The binder covered a surface of YtkD, a nucleoside triphosphatase from Bacillaceae, made mostly of loops, where hydrophobic side chains lay among polar and charged ones. It was a minibinder of 65 residues with three helices.

Target sequence: MEKFLDYNGYQVELSLGAADFQIIPKHVLVIAIYKGGWLLTRHKIRGLEFPGGKVEEGETLEEAAKRELYEETGGKASQLIRIGTYKVNQQKPFAKAIFFAEVNFLQDKGDYLETDGPQIWSGDLKSVKEDDRFSFVMKDDVVTQSLKYLCEQGFIQK

Starting binder: HLSPEEQRRLRHGARALGLLTEPAKVATPAEFEDVEDEVRALFGPDAPAIIARLREIHRAFRGQQ

A model of the two together, with the target as the first chain:
Amino acid sequence: MEKFLDYNGYQVELSLGAADFQIIPKHVLVIAIYKGGWLLTRHKIRGLEFPGGKVEEGETLEEAAKRELYEETGGKASQLIRIGTYKVNQQKPFAKAIFFAEVNFLQDKGDYLETDGPQIWSGDLKSVKEDDRFSFVMKDDVVTQSLKYLCEQGFIQK
Amino acid sequence: HLSPEEQRRLRHGARALGLLTEPAKVATPAEFEDVEDEVRALFGPDAPAIIARLREIHRAFRGQQ
Repeated sequence: MEKFLDYNGYQVELSLGAADFQIIPKHVLVIAIYKGGWLLTRHKIRGLEFPGGKVEEGETLEEAAKRELYEETGGKASQLIRIGTYKVNQQKPFAKAIFFAEVNFLQDKGDYLETDGPQIWSGDLKSVKEDDRFSFVMKDDVVTQSLKYLCEQGFIQK
Repeated sequence: HLSPEEQRRLRHGARALGLLTEPAKVATPAEFEDVEDEVRALFGPDAPAIIARLREIHRAFRGQQ
């Protein structure tokens, strides 16, 4: 369990390896790799980020993760693993389920909706905090701690 | 002369006003909370200033009705 503040000063509680918060996640975040690089999407407003979004009515968390990955990148995962959950303690608390995806196929699409489609990033994700092309989503401790966990578990290399 | 951060804040402010001024004007108090959540989701660290501006617009419009 990790605790830290987000950009708005709200407490974030992050649980990796176990997802036992009492609040049901209504959003997903998909940490994706494709051919040895990070599979990002180019959000039209926020910039470069991992795929993610709101869980739709009637959808499981896994279904939402697959849908957001496909919608925003055209990616189809050969492996999709829930690695954790984080909760933001604002007035209307919310939680986001965190997935890891190994993607083995990118479907070229004519429309990526809220994004401009996939971007494979082969560089270090630690240095992106000063890069304005990257979304604020890529610059907080949720992603940092999730990547550390994935490395410790042997899913990725540093 | 503007820094990259000041340029981002102006760009985000303009984009937020284009998207959310009309929703903010007509929102009930509960619906305005949804506008605030949308601003936070879209604009992250720039959200507080944008919310403050949209709240001014919301209050002015509701005060005219």

All structures and binding outcomes described here were computed, not measured.

At the start, binder R15 in helix 1 and L42 and F43 in helix 2 gathered around target I45. Binder A41 made a backbone hydrogen bond to target R46, binder D34 formed a salt bridge with target K92, and binder P45, in the loop after helix 2, rested against target Y7 and F136. Each candidate carried mutations to the best binder so far, called the parent, and was compared with it.

## Candidate 1

R15->P with A41->R underperformed in silico. The candidate could not be placed reliably on the target, so its contacts were unknown. Proline lacks a backbone amide hydrogen and may have distorted helix 1, while arginine may have been too bulky for the position next to target R46.

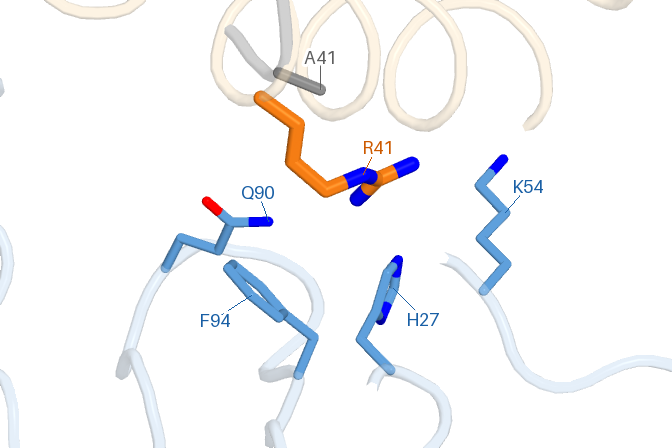
Binder A41->R, with the old side chain in gray, the new one in orange, and target H27, K54, Q90 and F94 in blue. Here and below, any dashes link polar atoms that lie close in one sampled model; some don't hold up in repeat predictions, and the text doesn't count them.

## Candidate 2

A41->E, L42->D and P48->L gave a predicted loss. No dependable binding mode emerged. Aspartate is a poor substitute for leucine against a hydrophobic side chain like target I45, although the changes at binder 41 and at 48, in helix 3 near target N8, could also have mattered.

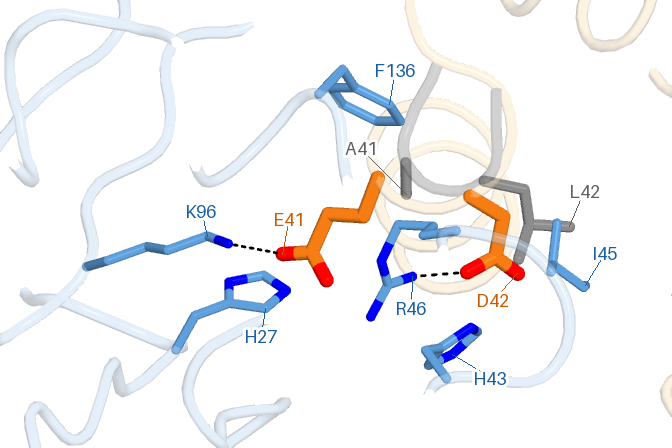
Binder L42->D and A41->E, with target H43, I45 and R46.

## Candidate 3

Together, G18->R and A41->D were predicted to be harmful. Binder G18, in helix 1, had no consistent partner, and the new complex was uncertain. An acid near target R46 might seem attractive, but aspartate is poorly suited to helices and may have unsettled the hydrogen-bonding backbone.

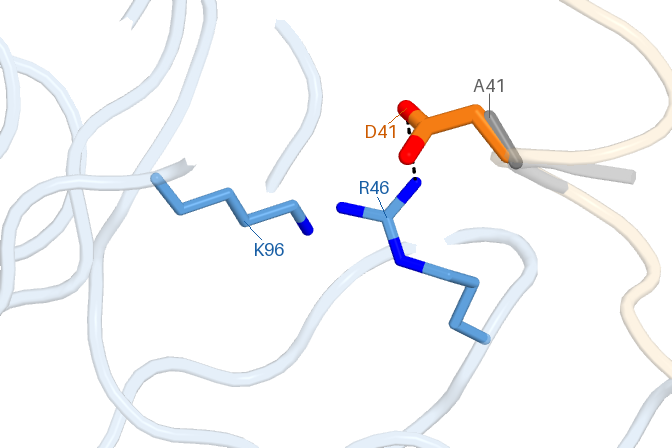
Binder A41->D, with target R46 and K96.

## Candidate 4

With R8->A and L19->F, the design was expected to be a weaker binder. These helix 1 residues had only grazed target D132 and I45, respectively. With no trustworthy placement for the candidate, such light contacts did not explain the loss.

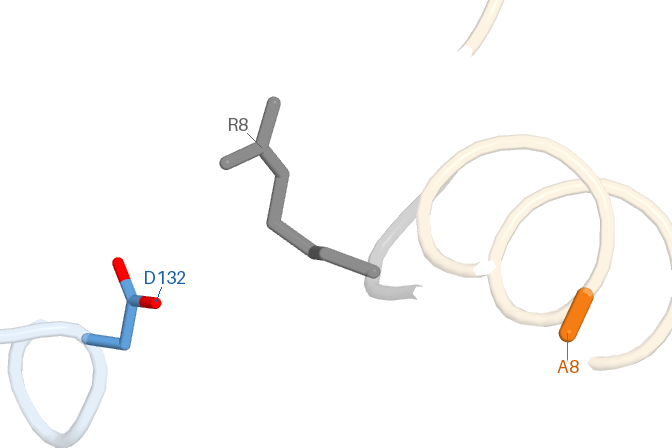
Binder R8->A overlaid on the parent's pose, with target D132.

## Candidate 5

The combination of R15->P, R40->Y and A41->R underperformed in silico. Binder R40, in helix 2, had brushed target N8, Y10, Q90 and F136, but the tyrosine's contacts could not be established. Adding it did not rescue the pair from candidate 1.

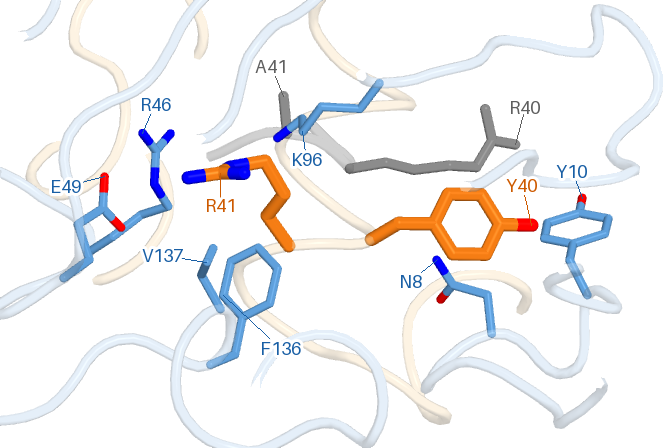
Binder R40->Y and A41->R overlaid on the parent's pose, with target N8, Y10, R46 and F136.

## Candidate 6

A predicted loss followed R15->Y, G44->M and P45->L. The binding geometry was unresolved. Binder G44 and P45 had lain by target Y7, N8 and F136, and since glycine permits unusual backbone angles and proline restricts them, replacing both may have reshaped this loop.

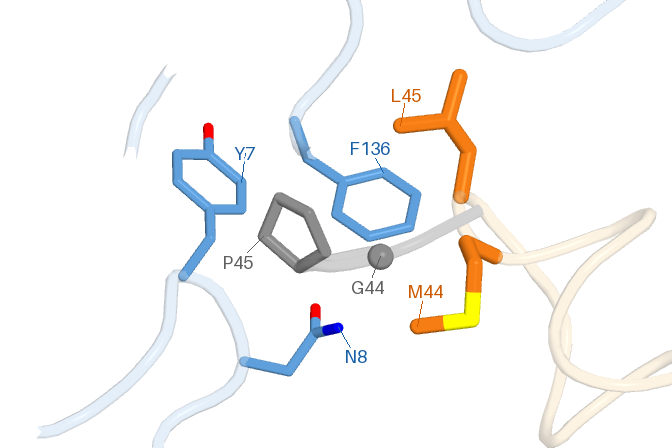
Binder G44->M and P45->L, with target Y7, N8 and F136.

## Candidate 7

R8->E, R15->E and P45->K were jointly predicted to be harmful. They reversed two charges on helix 1 and put a flexible, charged side chain where proline had met the rings of target Y7 and F136. Either change might have been costly, but there was no reliable complex to inspect.

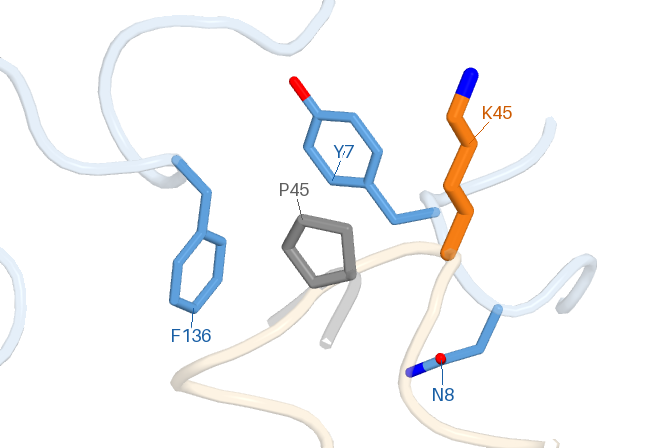
Binder P45->K overlaid on the parent's pose, with target Y7, N8 and F136.

## Candidate 8

The candidate carrying E33->D, A60->E and G63->R underperformed in silico. Neither binder E33 in helix 2 nor the two helix 3 residues had steadily touched the target, and the new placement was doubtful. The contacts offered no explanation.

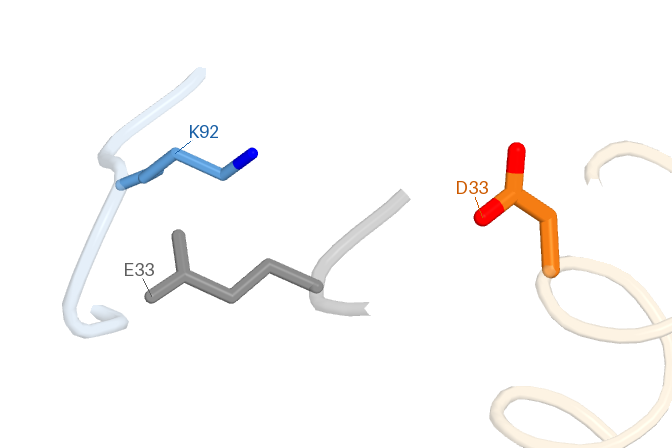
Binder E33->D overlaid on the parent's pose, with target K92.

## Candidate 9

R15->E, R40->Y and P45->K were expected to make a weaker binder. Again, no clear arrangement emerged. Losing proline's fit against target Y7 and F136 was a plausible cause, though none of these mutations was tested alone. The starting design remained the parent.

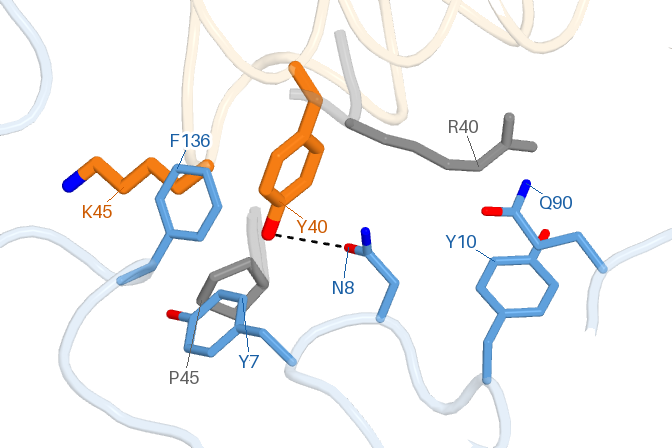
Binder R40->Y and P45->K, with target Y7, N8, Y10 and F136.

## Candidate 10

With H12->Q, L19->E and V26->T, all in helix 1, the design outperformed the parent in silico. Binder Q12 lightly touched target K44 as well as I45, while binder E19 lost leucine's faint contact with target I45 and position 26 stayed out of the interface.

The larger changes lay elsewhere. Binder R15 and F43 stopped packing against target I45, and binder R9 settled against target K44 and I45. This rearrangement may have produced the gain, despite bringing binder E6 near the like charge of target D132. All three mutations were carried forward.

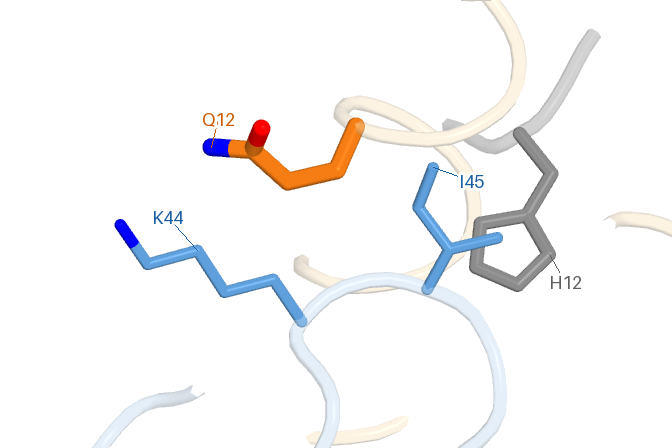
Binder H12->Q, with the old binder overlaid on the new pose beside target K44 and I45.

## Candidate 11

P23->R, D37->E and A41->S brought a predicted gain. Binder S41 kept the backbone hydrogen bond to target R46, perhaps because serine is nearly as small as alanine. In helix 2, the parent's D37 had formed a salt bridge with target K92, whereas its glutamate replacement only skimmed target H27. Position 23, in helix 1, had no lasting contact either way. The contacts did not clearly explain the gain, and the candidate became the parent with all three mutations.

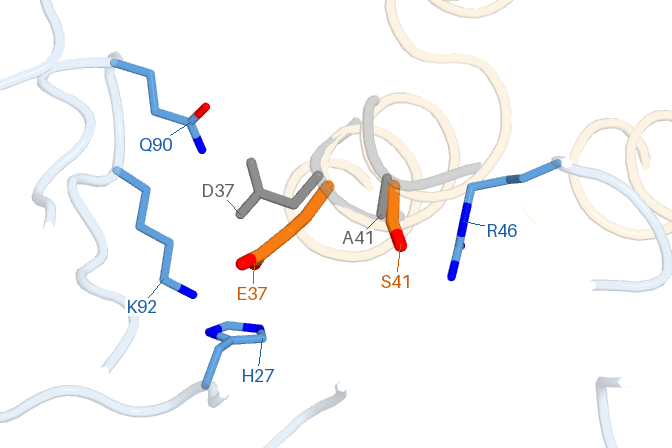
Binder A41->S and D37->E, with target H27, R46, Q90 and K92.

## Candidate 12

E5->L, R9->I and E37->A produced a large predicted loss. Binder R9 had lain along target K44, I45 and G47 while hydrogen bonding to the backbone of target D132. Isoleucine, shorter and unable to donate that bond, kept only the contacts with target I45 and G47. This probably outweighed new helix 1 packing, by binder L5 against target L48 and R133 and by binder E6 against target D132 and R133.

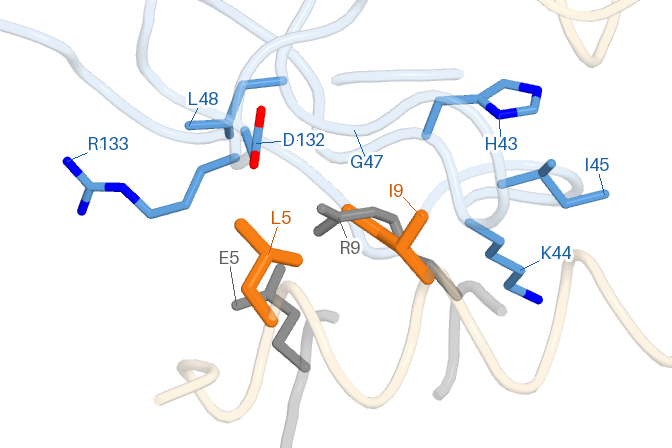
Binder R9->I and E5->L, with target K44, I45, G47, L48, D132 and R133.

## Candidate 13

R9->N, L42->F and P48->E were predicted to be very harmful, and left the binder without a credible placement. Asparagine probably lacked arginine's reach to the backbone of target D132. Phenylalanine may also have crowded target I45, and glutamate replaced a proline that now rested on target N8.

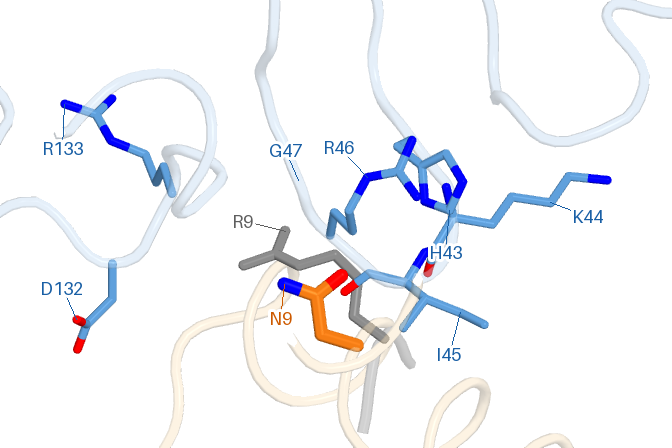
Binder R9->N overlaid on the parent's pose, with target K44, I45, G47 and D132.

## Candidate 14

The set Q12->S, R40->L and L42->E underperformed by a wide margin in silico. Binder S12 packed against target K44, and position 40 remained peripheral. Binder E42 traded hydrophobic contact with target I45 for a salt bridge to target R46, while approaching the negative charge of target E114. The new ion pair apparently could not make up for the lost packing and added repulsion.

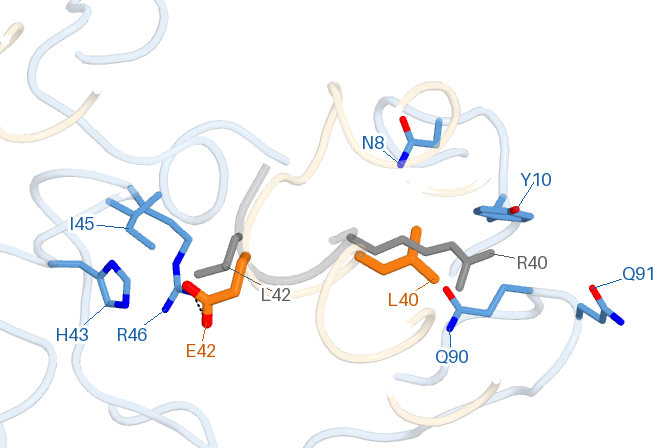
Binder L42->E and R40->L, with target N8, I45, R46 and Q90.

## Candidate 15

A16->L, S41->F and F43->V were expected to give a much weaker binder. Binder A16, in helix 1, and F43 had only marginal contact with target I45, and the new contacts were uncertain. Phenylalanine may have been too large for binder position 41 to approach target R46.

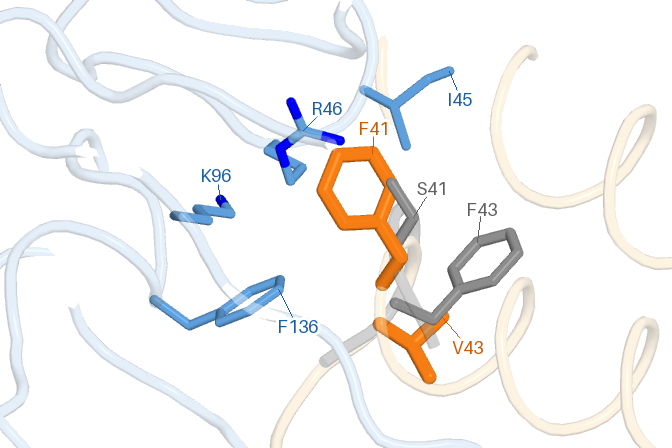
Binder S41->F and F43->V, with target I45, R46, K96 and F136.

## Candidate 16

A large predicted loss accompanied R9->K and F43->N. No convincing complex was obtained. Lysine preserves the charge but lacks arginine's flat group of several hydrogen-bond donors, so charge alone may not have sufficed beside the target backbone. Replacing binder F43 with a polar residue could also have weakened the binder's fold.

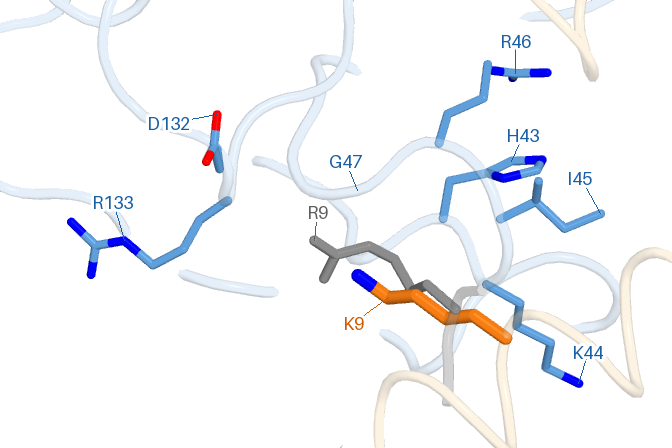
Binder R9->K, with target K44, I45, R46, G47 and D132.

## Candidate 17

Pairing L42->V with P45->W was predicted to be strongly harmful. Binder V42 still met target I45, but binder W45 retained only target Y7, losing F136, and binder P48 no longer packed against target N8. This suggested that tryptophan disturbed the seating of the loop, although the shorter valine may have contributed.

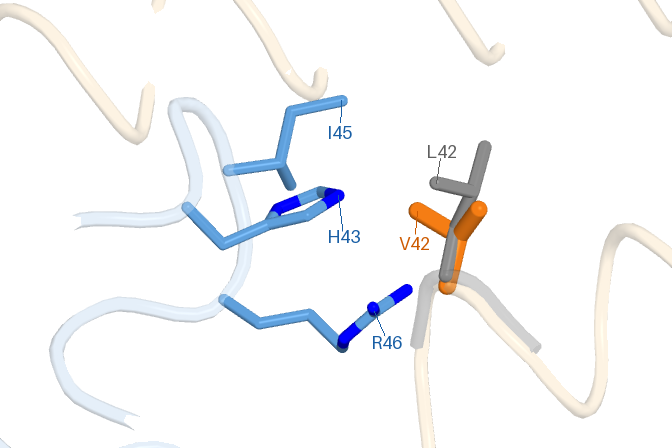
Binder L42->V, with target H43, I45 and R46.

## Candidate 18

E6->V and Q12->I, both in helix 1, were predicted to be helpful. Valine removed the like-charge pairing with target D132 and packed against that residue instead. Isoleucine turned a glancing contact into hydrophobic packing on target I45. Binder R9 also gained contact with target R46 and hydrogen bonds to the backbones of target I45 and R46. Either mutation may have helped seat the helix, and both were kept.

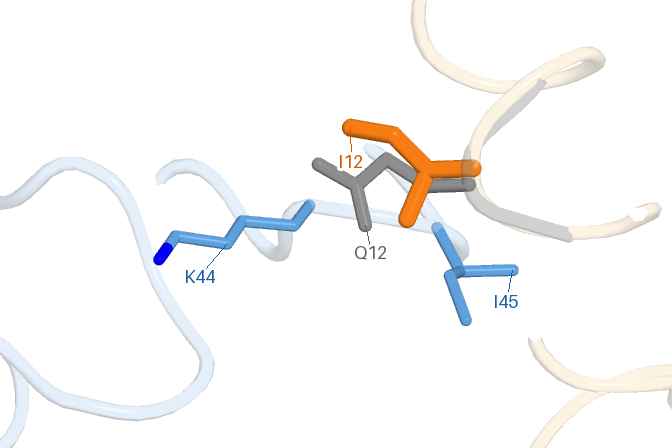
Binder Q12->I, with target K44 and I45.

## The resulting design

Candidate 18 was the best overall and was expected to be a much stronger binder than the start. It carried E6->V, H12->I (by way of Q), L19->E, P23->R, V26->T, D37->E and A41->S.

Final binder: HLSPEVQRRLRIGARALGELTERAKTATPAEFEDVEEEVRSLFGPDAPAIIARLREIHRAFRGQQ

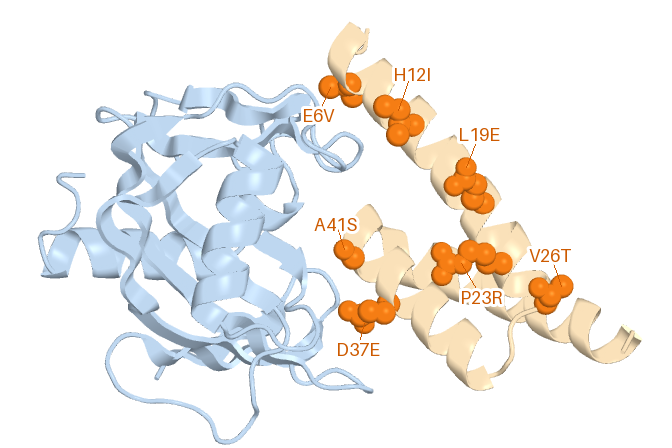
The final complex, with the target in pale blue, the binder in pale orange, and side chains that differ from the start as orange spheres.

## What the target favored

Because mutations came in groups, the preferences at single positions are inferences. The predictions favored a binder that held the target loop from K44 to G47 with two helices. On helix 1, this meant arginine at 9, lying along that loop and hydrogen bonding to the backbones of target I45, R46 and D132. It was supported by a hydrophobic residue at 12 against target I45, an uncharged one at 6 beside target D132, and binder R8 in a salt bridge with target D116.

On helix 2, the predictions favored leucine at 42 against target I45 and a small residue at 41, where serine bonded to target R46 through both backbone and side chain. Beyond it, binder G44 made a backbone hydrogen bond to target N8, binder P45 fitted against target Y7 and F136, and binder P48 rested on target N8.

The changes to avoid, by these predictions, were replacing binder R9, putting bulk or charge at 41, placing an acid at 42, and disturbing the glycine and prolines at 44, 45 and 48.